A phenylalanine on a loop of cysteine-rich DPF motif domain-containing protein 1 was the landmark of this binding site, which also took in a neighboring proline, several leucines and some acidic side chains. The binder was a nanobody, and each trial altered the working design, meaning the best one up to that point. All structures and all shifts in binding described here came from computation, not from experiment.

Target sequence: MTPRSGGTFACSFCSLKEHYDYKGTRPPFARQLVYLEECYVMKDPFSLPSRGEVLVLGGDCSTCGHAVCLGCSIFYTKRFCPKCASSNMHNLPNKLHGKISKLSTKQADF

Starting nanobody: EVQLVESGGGLVQPGGSLRLSCAASGRTSNIEIMGWFRQAPGKGRELVASIKRIDDSTYYPDSVEGRFTISRDNAKRMVYLQMNSLRAEDTAVYYCAARVRLGPDYPLVYWGQGTQVTVSS

Structure prediction before any mutation:
């Protein structure tokens, strides 16, 4: 049995679109890694053969379920897209409010 | 954001040479490494040359070592792949790629559109 976990990752909030090799918490090609959430993971194409390095593209928003890249999201115990982070601002630490505002401004430019 | 545009592909006879070019634009100061990949029909994409921005160190797999040379012109924001002693097995679409870092934990890879290289008599 071969788990067919690859596909195309497309951020719902920017133009990032990339092939991913695995979605989940425990990529089989990097067994030392255990993520706190399901992540879209790709093999680093520039990794030397002996290093087996990986790149995390993003995850799903914990509230709306849309795919969102690391650059468009906030992680605080869970991952939030810009819209859901803004809507949930009162439950998020004040230290994150500036970052959430920057994400919302970036989204408005679309 | 980084944009990459390849050129220089074409048809060449065995034993011949080609020079591929990759023009980079956008926020190129964030590029950590650039390289060339190729994809032959029915095969996966393979790295054939890379060059690090910081020290110009290079990498080549055994299949092209001694025949291919990657080089960089920072003033023109160009990366080149000189391909010599070409063989039929070098036939592929060649892609320029760059790994950039937008933040400490936020690396991305950008790809060019690809350029066809065909080695045939």
């Amino acid at each position: 049995m071969t788990p067919r976990s690859g596909g195309t990752f497309a951020c719902s909030f920017c133009s990032l679109k990339e092939h991913y090799d695995y979605k989940g918490t425990r990529p089989p090609f990097a067994r030392q890694l255990v993520y706190l959430e399901e992540c879209y993971v790709m093999k680093d194409p520039f990794s030397l053969p002996s290093r087996g390095e990986v790149l995390v593209l993003g995850g799903d928003c914990s509230t709306c379920g849309h795919a969102v890249c690391l650059g468009c999201s906030i992680f605080y115990t869970k991952r939030f897209c810009p819209k859901c982070a803004s809507s949930n601002m009162h439950n998020l630490p004040n230290k994150l409010h500036g970052k959430i505002s920057k994400l919302s401004t970036k989204q408005a430019d679309f | 954001e980084v944009q990459l545009v390849e050129s220089g592909g074409g048809l060449v006879q065995p034993g011949g040479s080609l020079r591929l070019s990759c023009a980079a634009s956008g926020r190129t100061s964030n590029i950590e490494i650039m390289g060339w990949f190729r994809q032959a029909p029915g095969k996966g994409r393979e790295l054939v040359a890379s060059i690090k921005r910081i020290d110009d160190s290079t990498y080549y797999p055994d299949s092209v070592e001694g025949r291919f040379t990657i080089s960089r012109d920072n003033a023109k924001r160009m990366v080149y792949l000189q391909m010599n002693s070409l063989r039929a097995e070098d036939t592929a679409v060649y892609y320029c790629a760059a790994r950039v870092r937008l933040g400490p934990d936020y690396p991305l890879v950008y790809w060019g559109q690809g350029t066809q290289v065909t080695v045939s008599s």

Residues are numbered sequentially along each chain, not by an antibody scheme.

## Trial 1: I33V/A98D

The nanobody's Ile33, in CDR1, rested against the target's Phe46, while Ala98 in CDR3 only grazed that ring. I33V/A98D left predicted affinity about level, so the starting design stayed.

Both new residues met Phe46 much as the old ones had. Elsewhere, the binder's Tyr106 picked up target Leu16, and its Trp111 lost a hydrogen bond to target Glu18.

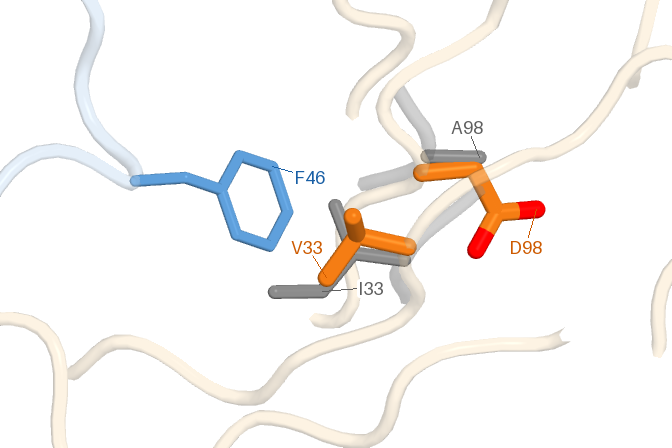
I33V/A98D beside target Phe46, with old side chains in gray, new ones in orange and the target in blue. Throughout, dashed lines are the polar contacts of just the one model drawn; the text counts only contacts that most of the models share.

## Trial 2: R99V/V109K

This pair replaced CDR3's Arg99, which formed a salt bridge with target Asp44 and leaned on Phe46, and Val109, which lay against target Pro45. Predicted affinity fell sharply, and the pair was discarded.

The complex could not be modelled reliably. Losing the arginine's reach or putting a charge against the proline might have been responsible, but the two effects could not be separated.

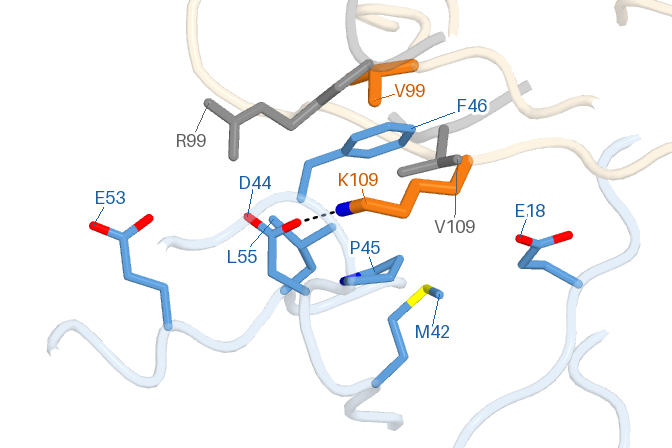
R99V/V109K with target residues including Asp44, Pro45 and Phe46.

## Trial 3: N30G/Y106F

Asn30 in CDR1 had no lasting contact with the target. Tyr106 in CDR3 lay on target Leu70 and Gly71 and hydrogen-bonded to the glycine's backbone. N30G/Y106F was predicted to be advantageous and became the working design.

Phe106 gave up that hydrogen bond but added target Leu57 and Cys69 to its contacts. The binder's Leu47 also reached target Phe46, while Trp111 lost its bond to target Glu18. Without a hydroxyl, the ring may have settled better into this nonpolar patch, although N30G could have contributed.

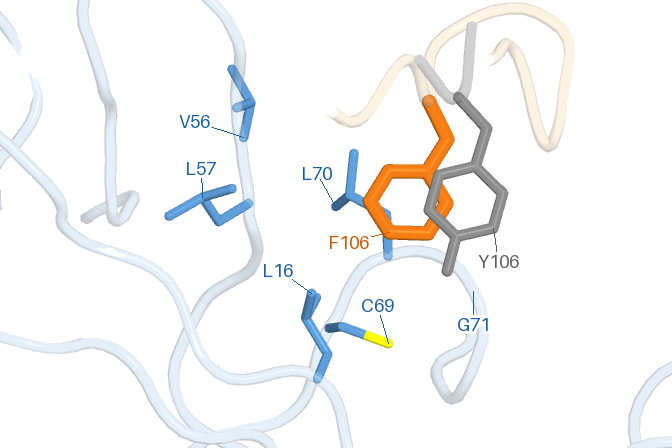
Y106F among target Leu16, Leu57, Cys69, Leu70 and Gly71.

## Trial 4: I33V/A97L

Both Ile33 and Ala97, at the base of CDR3, touched target Phe46. With I33V/A97L, predicted affinity fell, and the working design was retained.

Val33 and Leu97 still met the ring, but the binder's Phe37 and Val109 lost contact with it. The larger leucine may have nudged Phe46 away from those partners.

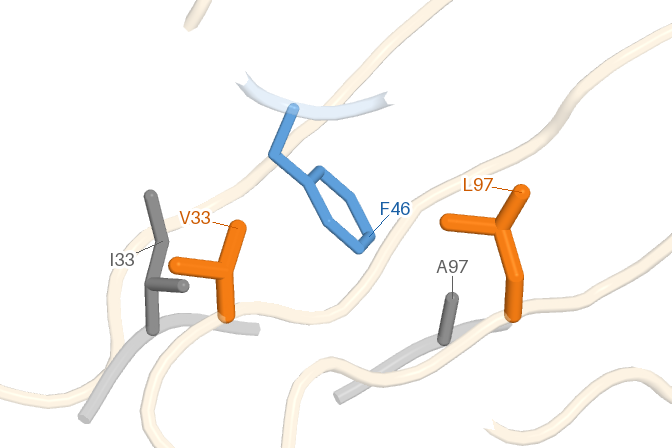
I33V/A97L around target Phe46.

## Trial 5: R99Y/P107Y

Tyrosines replaced CDR3's Arg99, the partner of target Asp44 and Phe46, and Pro107, which sat against target Leu55. The pair was predicted to be tolerated, but was not adopted.

Tyr99 lost the salt bridge, kept Phe46 and reached Leu55, which Tyr107 only brushed. The salt bridge therefore looked replaceable, perhaps because aromatic packing compensated.

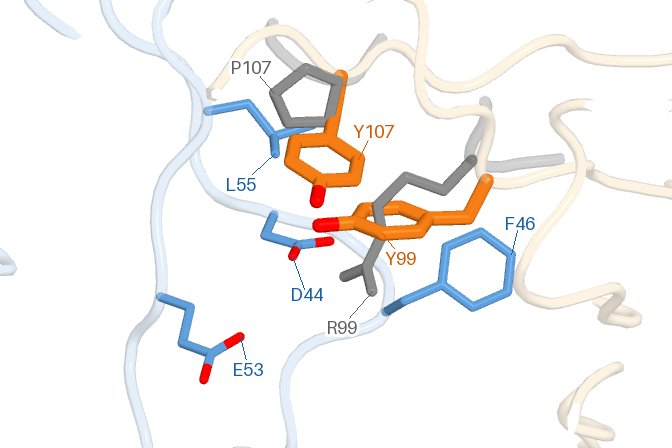
R99Y/P107Y with target Asp44, Phe46, Glu53 and Leu55.

## Trial 6: I33V

Here I33V came alone, trimming a carbon from a CDR1 side chain that touched target Phe46. Predicted affinity hardly moved, and Ile33 stayed.

Val33 held the contact, while the binder's Leu47 slipped off Phe46 and its Glu1 gained a hydrogen bond to target Ser15. This neutral result pointed to A97L as the likely source of the loss in trial 4.

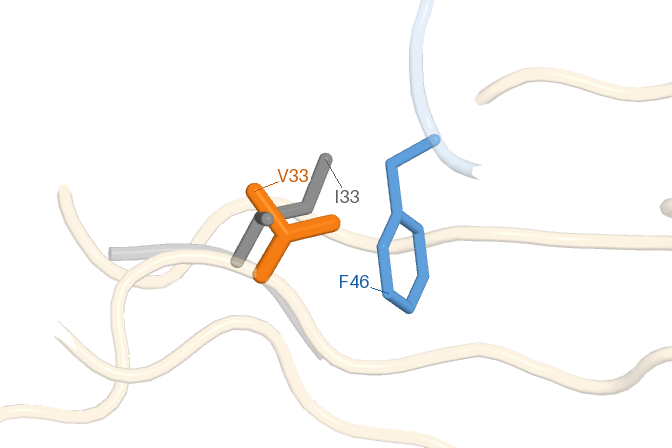
I33V next to target Phe46.

## Trial 7: G103T/L108R

In CDR3, Gly103 made no consistent target contact, and Leu108 lay against target Leu16. G103T/L108R raised predicted affinity, and both substitutions were carried forward.

Arg108 still met Leu16, as arginine's long aliphatic stem allows, and Thr103 found no regular partner. The binder's Trp111 regained its hydrogen bond to target Glu18, while its Leu47 and Val109 lost target Phe46. Threonine may have stiffened the loop, or a positive charge may have suited the site's acidic residues, but neither substitution was tested alone.

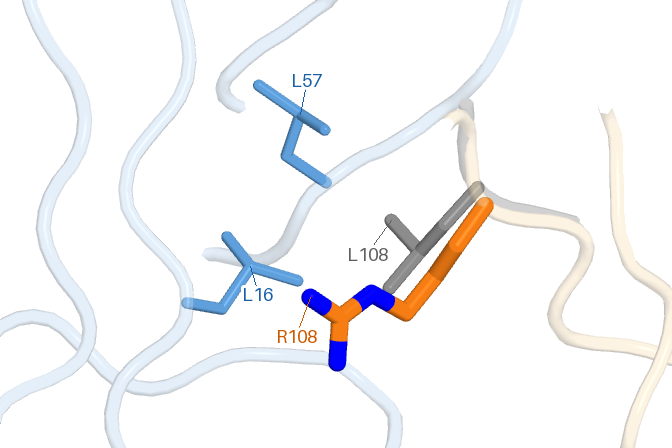
L108R with target Leu16 and Leu57.

## Trial 8: F106T/P107F

The binder's Phe106 spanned target Leu57, Cys69, Leu70 and Gly71, and its Pro107 touched target Leu55. F106T/P107F was predicted to be damaging and was dropped.

Phe107 kept the Leu55 contact, but Thr106 reached only Leu70. The likeliest explanation was that a short, polar side chain left most of the patch uncovered.

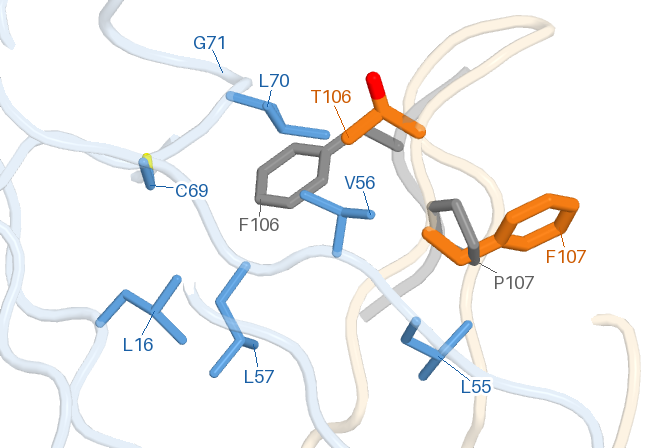
F106T/P107F with target Leu55, Leu57, Cys69, Leu70 and Gly71.

## Trial 9: S50W/A97F

Ser50 in CDR2 and Ala97 in CDR3, both in contact with target Phe46, became aromatic residues. The result was a steep fall in predicted affinity, and neither was kept.

No dependable binding geometry emerged. The new rings probably took up space that Phe46 needed, which would agree with the milder loss seen with Leu97.

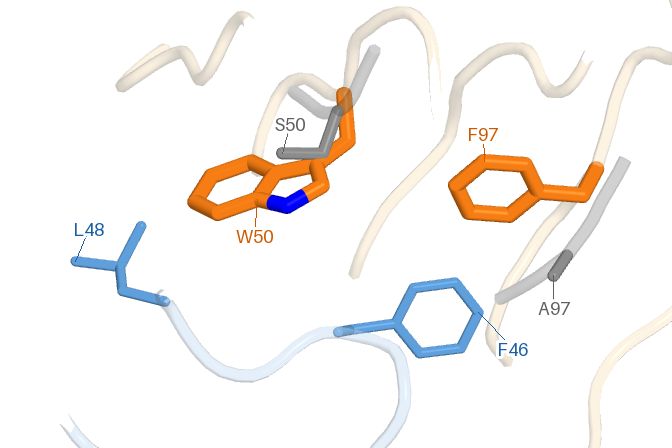
S50W/A97F with target Phe46 and Leu48.

## Trial 10: D105M/F106N

CDR3's Asp105 only skimmed target Leu70, whereas Phe106 covered the patch around that leucine. Predicted affinity fell with D105M/F106N, so the working design stood.

Met105 remained peripheral, and Asn106 retained only target Gly71. As with threonine, the loss of the ring's broad nonpolar face seemed the main cost.

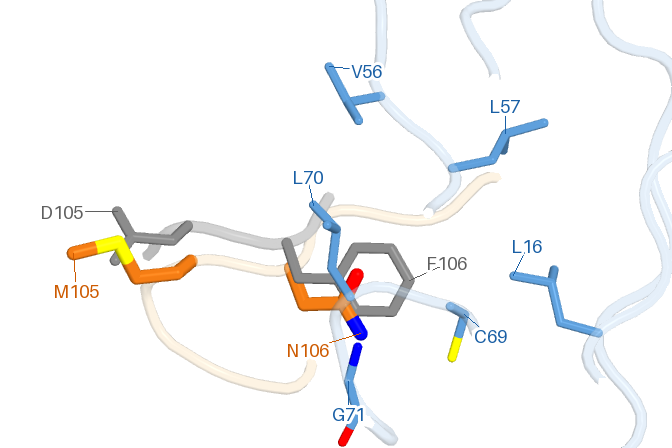
D105M/F106N with target Leu57, Cys69, Leu70 and Gly71.

## Trial 11: G35A/F106I

Gly35 in CDR1, at the fringe of target Phe46, gained a methyl group, and isoleucine replaced Phe106 on the target's Leu70 patch. This combination was predicted to be severely damaging and was rejected.

There was no trustworthy model of the complex to inspect. Because even polar replacements at binder position 106 had been less costly, crowding at position 35 was a reasonable suspicion.

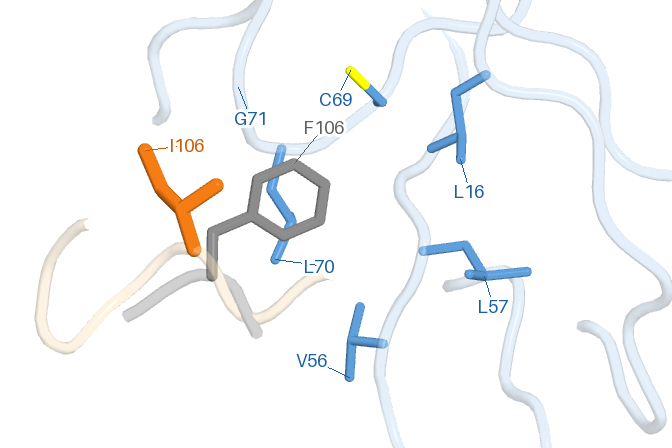
F106I with target Leu16, Leu57, Cys69 and Leu70.

## Trial 12: I33T/F106D

Threonine replaced the binder's Ile33 against target Phe46, and aspartate replaced its Phe106 against the Leu70 patch. Together they lowered predicted affinity and were set aside.

Thr33 still touched Phe46, and the binder's Arg99 added packing against target Asp44, but Asp106 made only glancing contact with Leu70 and Gly71. A small charged group was presumably a poor match for that greasy surface.

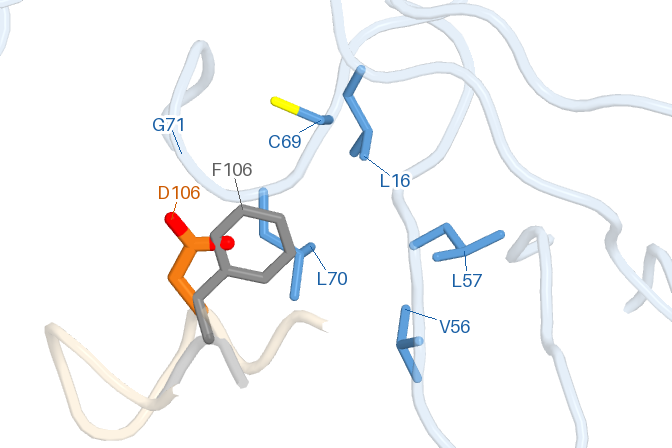
F106D with target Leu57, Cys69, Leu70 and Gly71.

## Trial 13: G35N/F106L

These substitutions changed the binder's Gly35, just within reach of target Phe46, and Phe106, on the target's Leu70 patch. Predicted affinity fell a long way, leaving the working design in place.

The variant could not be placed on the target with confidence. Leucine is a fairly conservative replacement for phenylalanine, so suspicion again fell on position 35, though without a single substitution to confirm it.

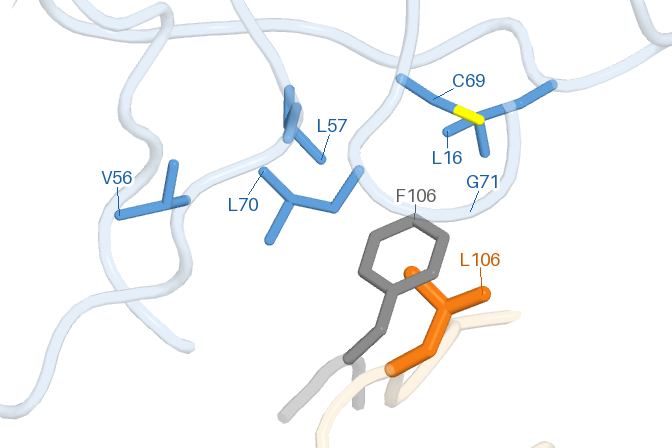
F106L with target Leu16, Leu57, Cys69 and Leu70.

## Trial 14: I33R

I33R put a long, charged side chain where CDR1's isoleucine met target Phe46. It was predicted to be damaging and went no further.

Arg33 still touched the ring, and the binder's Val109 gained contact with it, so the contacts did not explain the loss. Given that valine was tolerated, a compact nonpolar residue may simply have fitted better.

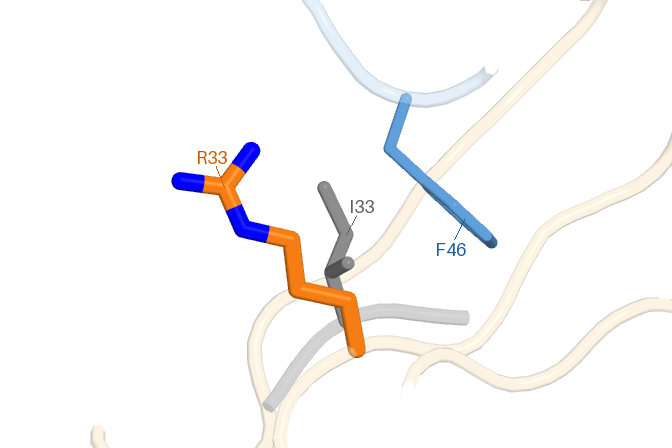
I33R beside target Phe46.

## Trial 15: G35F/V109M

The binder's Gly35 lay at the edge of target Phe46, and its Val109 rested on target Pro45. G35F/V109M brought a large fall in predicted affinity and was discarded.

Again, no reliable complex was obtained. Every replacement of Gly35 had ended this way, whatever accompanied it, suggesting that there was no room for a side chain. A cost from V109M could not be excluded.

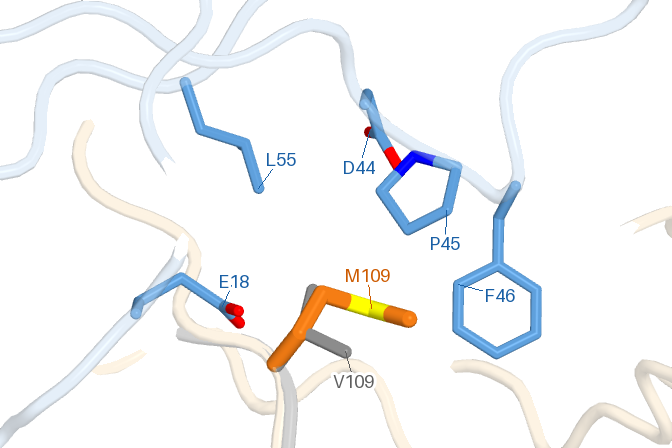
V109M overlaid on the working design's pose, with target Glu18, Pro45 and Phe46.

## Trial 16: D105N

D105N removed the charge from a CDR3 residue that only brushed target Leu70. Predicted affinity was essentially unchanged, and Asp105 remained.

Asn105 was just as marginal a contact, so the charge there appeared to matter little.

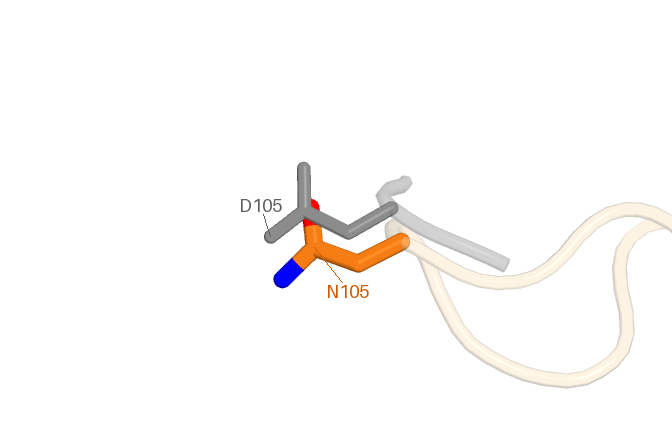
D105N, with no target residue near enough to be drawn.

## Trial 17: P107R

Pro107 in CDR3, lying against target Leu55, became arginine. Predicted affinity rose, and P107R joined the working design.

Arg107 touched the same leucine, so the contacts offered no explanation. Added positive charge near a site with acidic residues might have helped. So might a freer backbone, although tyrosine and phenylalanine had also removed the proline, in pairs that brought no gain.

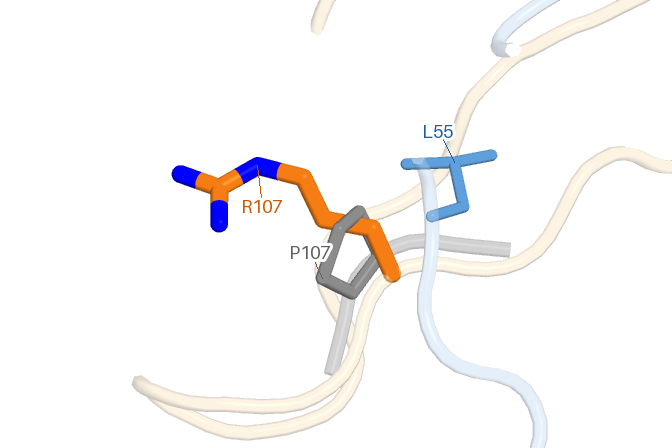
P107R beside target Leu55.

## Trial 18: M34I

Met34 in CDR1 had only slight contact with target Phe46. M34I was predicted to be tolerated, and the working design kept its methionine.

Ile34 stayed equally peripheral, which probably explained the lack of effect.

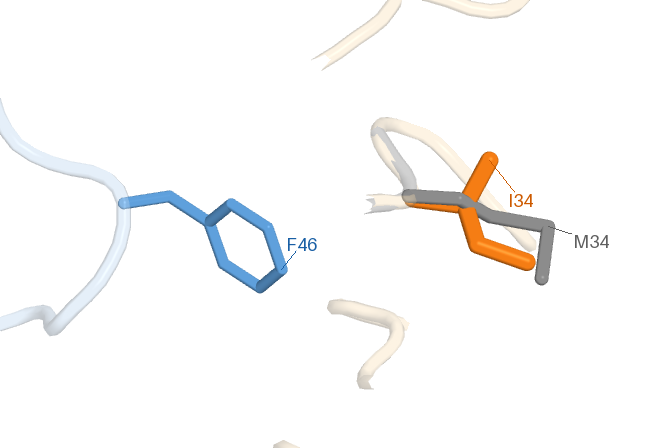
M34I with target Phe46.

## Trial 19: A98I/R108Y

In CDR3, Ala98 grazed target Phe46 and Arg108 leaned on target Leu16. After A98I/R108Y, predicted affinity held about steady, and the pair was not taken up.

Ile98 remained marginal. Tyr108 touched target Leu16, Glu18 and Leu57 and hydrogen-bonded to the backbone of Lys17. The binder's Glu1 gained a backbone hydrogen bond with target Phe110 and its Val109 reached Phe46, but Trp111 lost its bond to Glu18. The new contacts may only have offset the loss of that bond and of the arginine's charge.

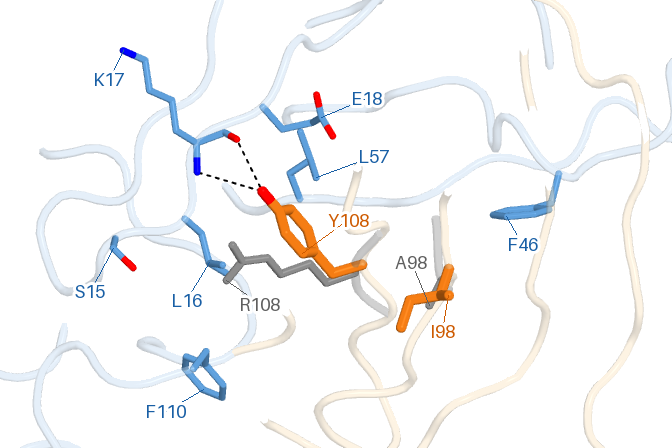
A98I/R108Y with target Leu16, Lys17, Glu18, Phe46 and Leu57.

## The resulting design

The best design overall came from trial 17 and carried N30G/G103T/Y106F/P107R/L108R. Its predicted affinity was far above that of the start, and its interface was modelled with confidence.

Final nanobody: EVQLVESGGGLVQPGGSLRLSCAASGRTSGIEIMGWFRQAPGKGRELVASIKRIDDSTYYPDSVEGRFTISRDNAKRMVYLQMNSLRAEDTAVYYCAARVRLTPDFRRVYWGQGTQVTVSS

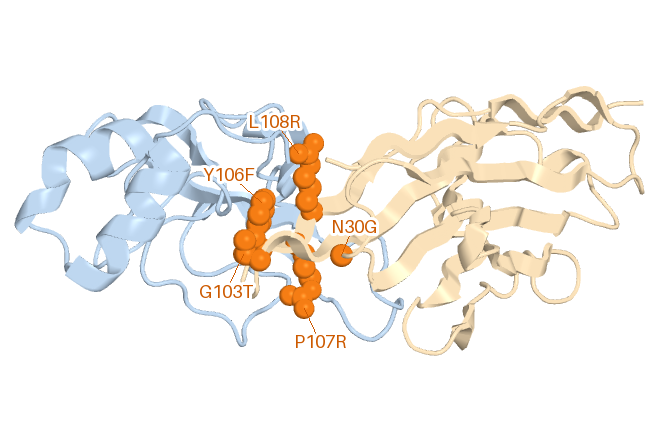
The final complex, with the target in pale blue, the binder in pale orange and side chains that differ from the start as orange spheres.

The predictions favored a snug pocket for target Phe46, built from the binder's Ile33, Phe37, Ser50, Ala97 and Arg99. Binder position 33 suited isoleucine or valine, position 35 glycine, and positions 50 and 97 small residues. Arg99 also paired with target Asp44, though tyrosine was tolerated there alongside P107Y. Around the pocket, the binder's Phe37, Val109 and Trp111 covered target Pro45, Trp111 bonded to target Glu18, and Tyr59 met target Leu48.

On the target's leucine-rich surface, the predictions favored phenylalanine at binder position 106, which in the final design spanned target Leu16, Leu57, Cys69, Leu70 and Gly71. Arginines at binder positions 107 and 108 did well against target Leu55 and Leu16, while the substitutions at 34, 98 and 105 seemed to matter little. Much of the evidence came from paired substitutions, but it argued against bulk at binder positions 35, 50 and 97, arginine at 33, and small polar or charged residues at 106.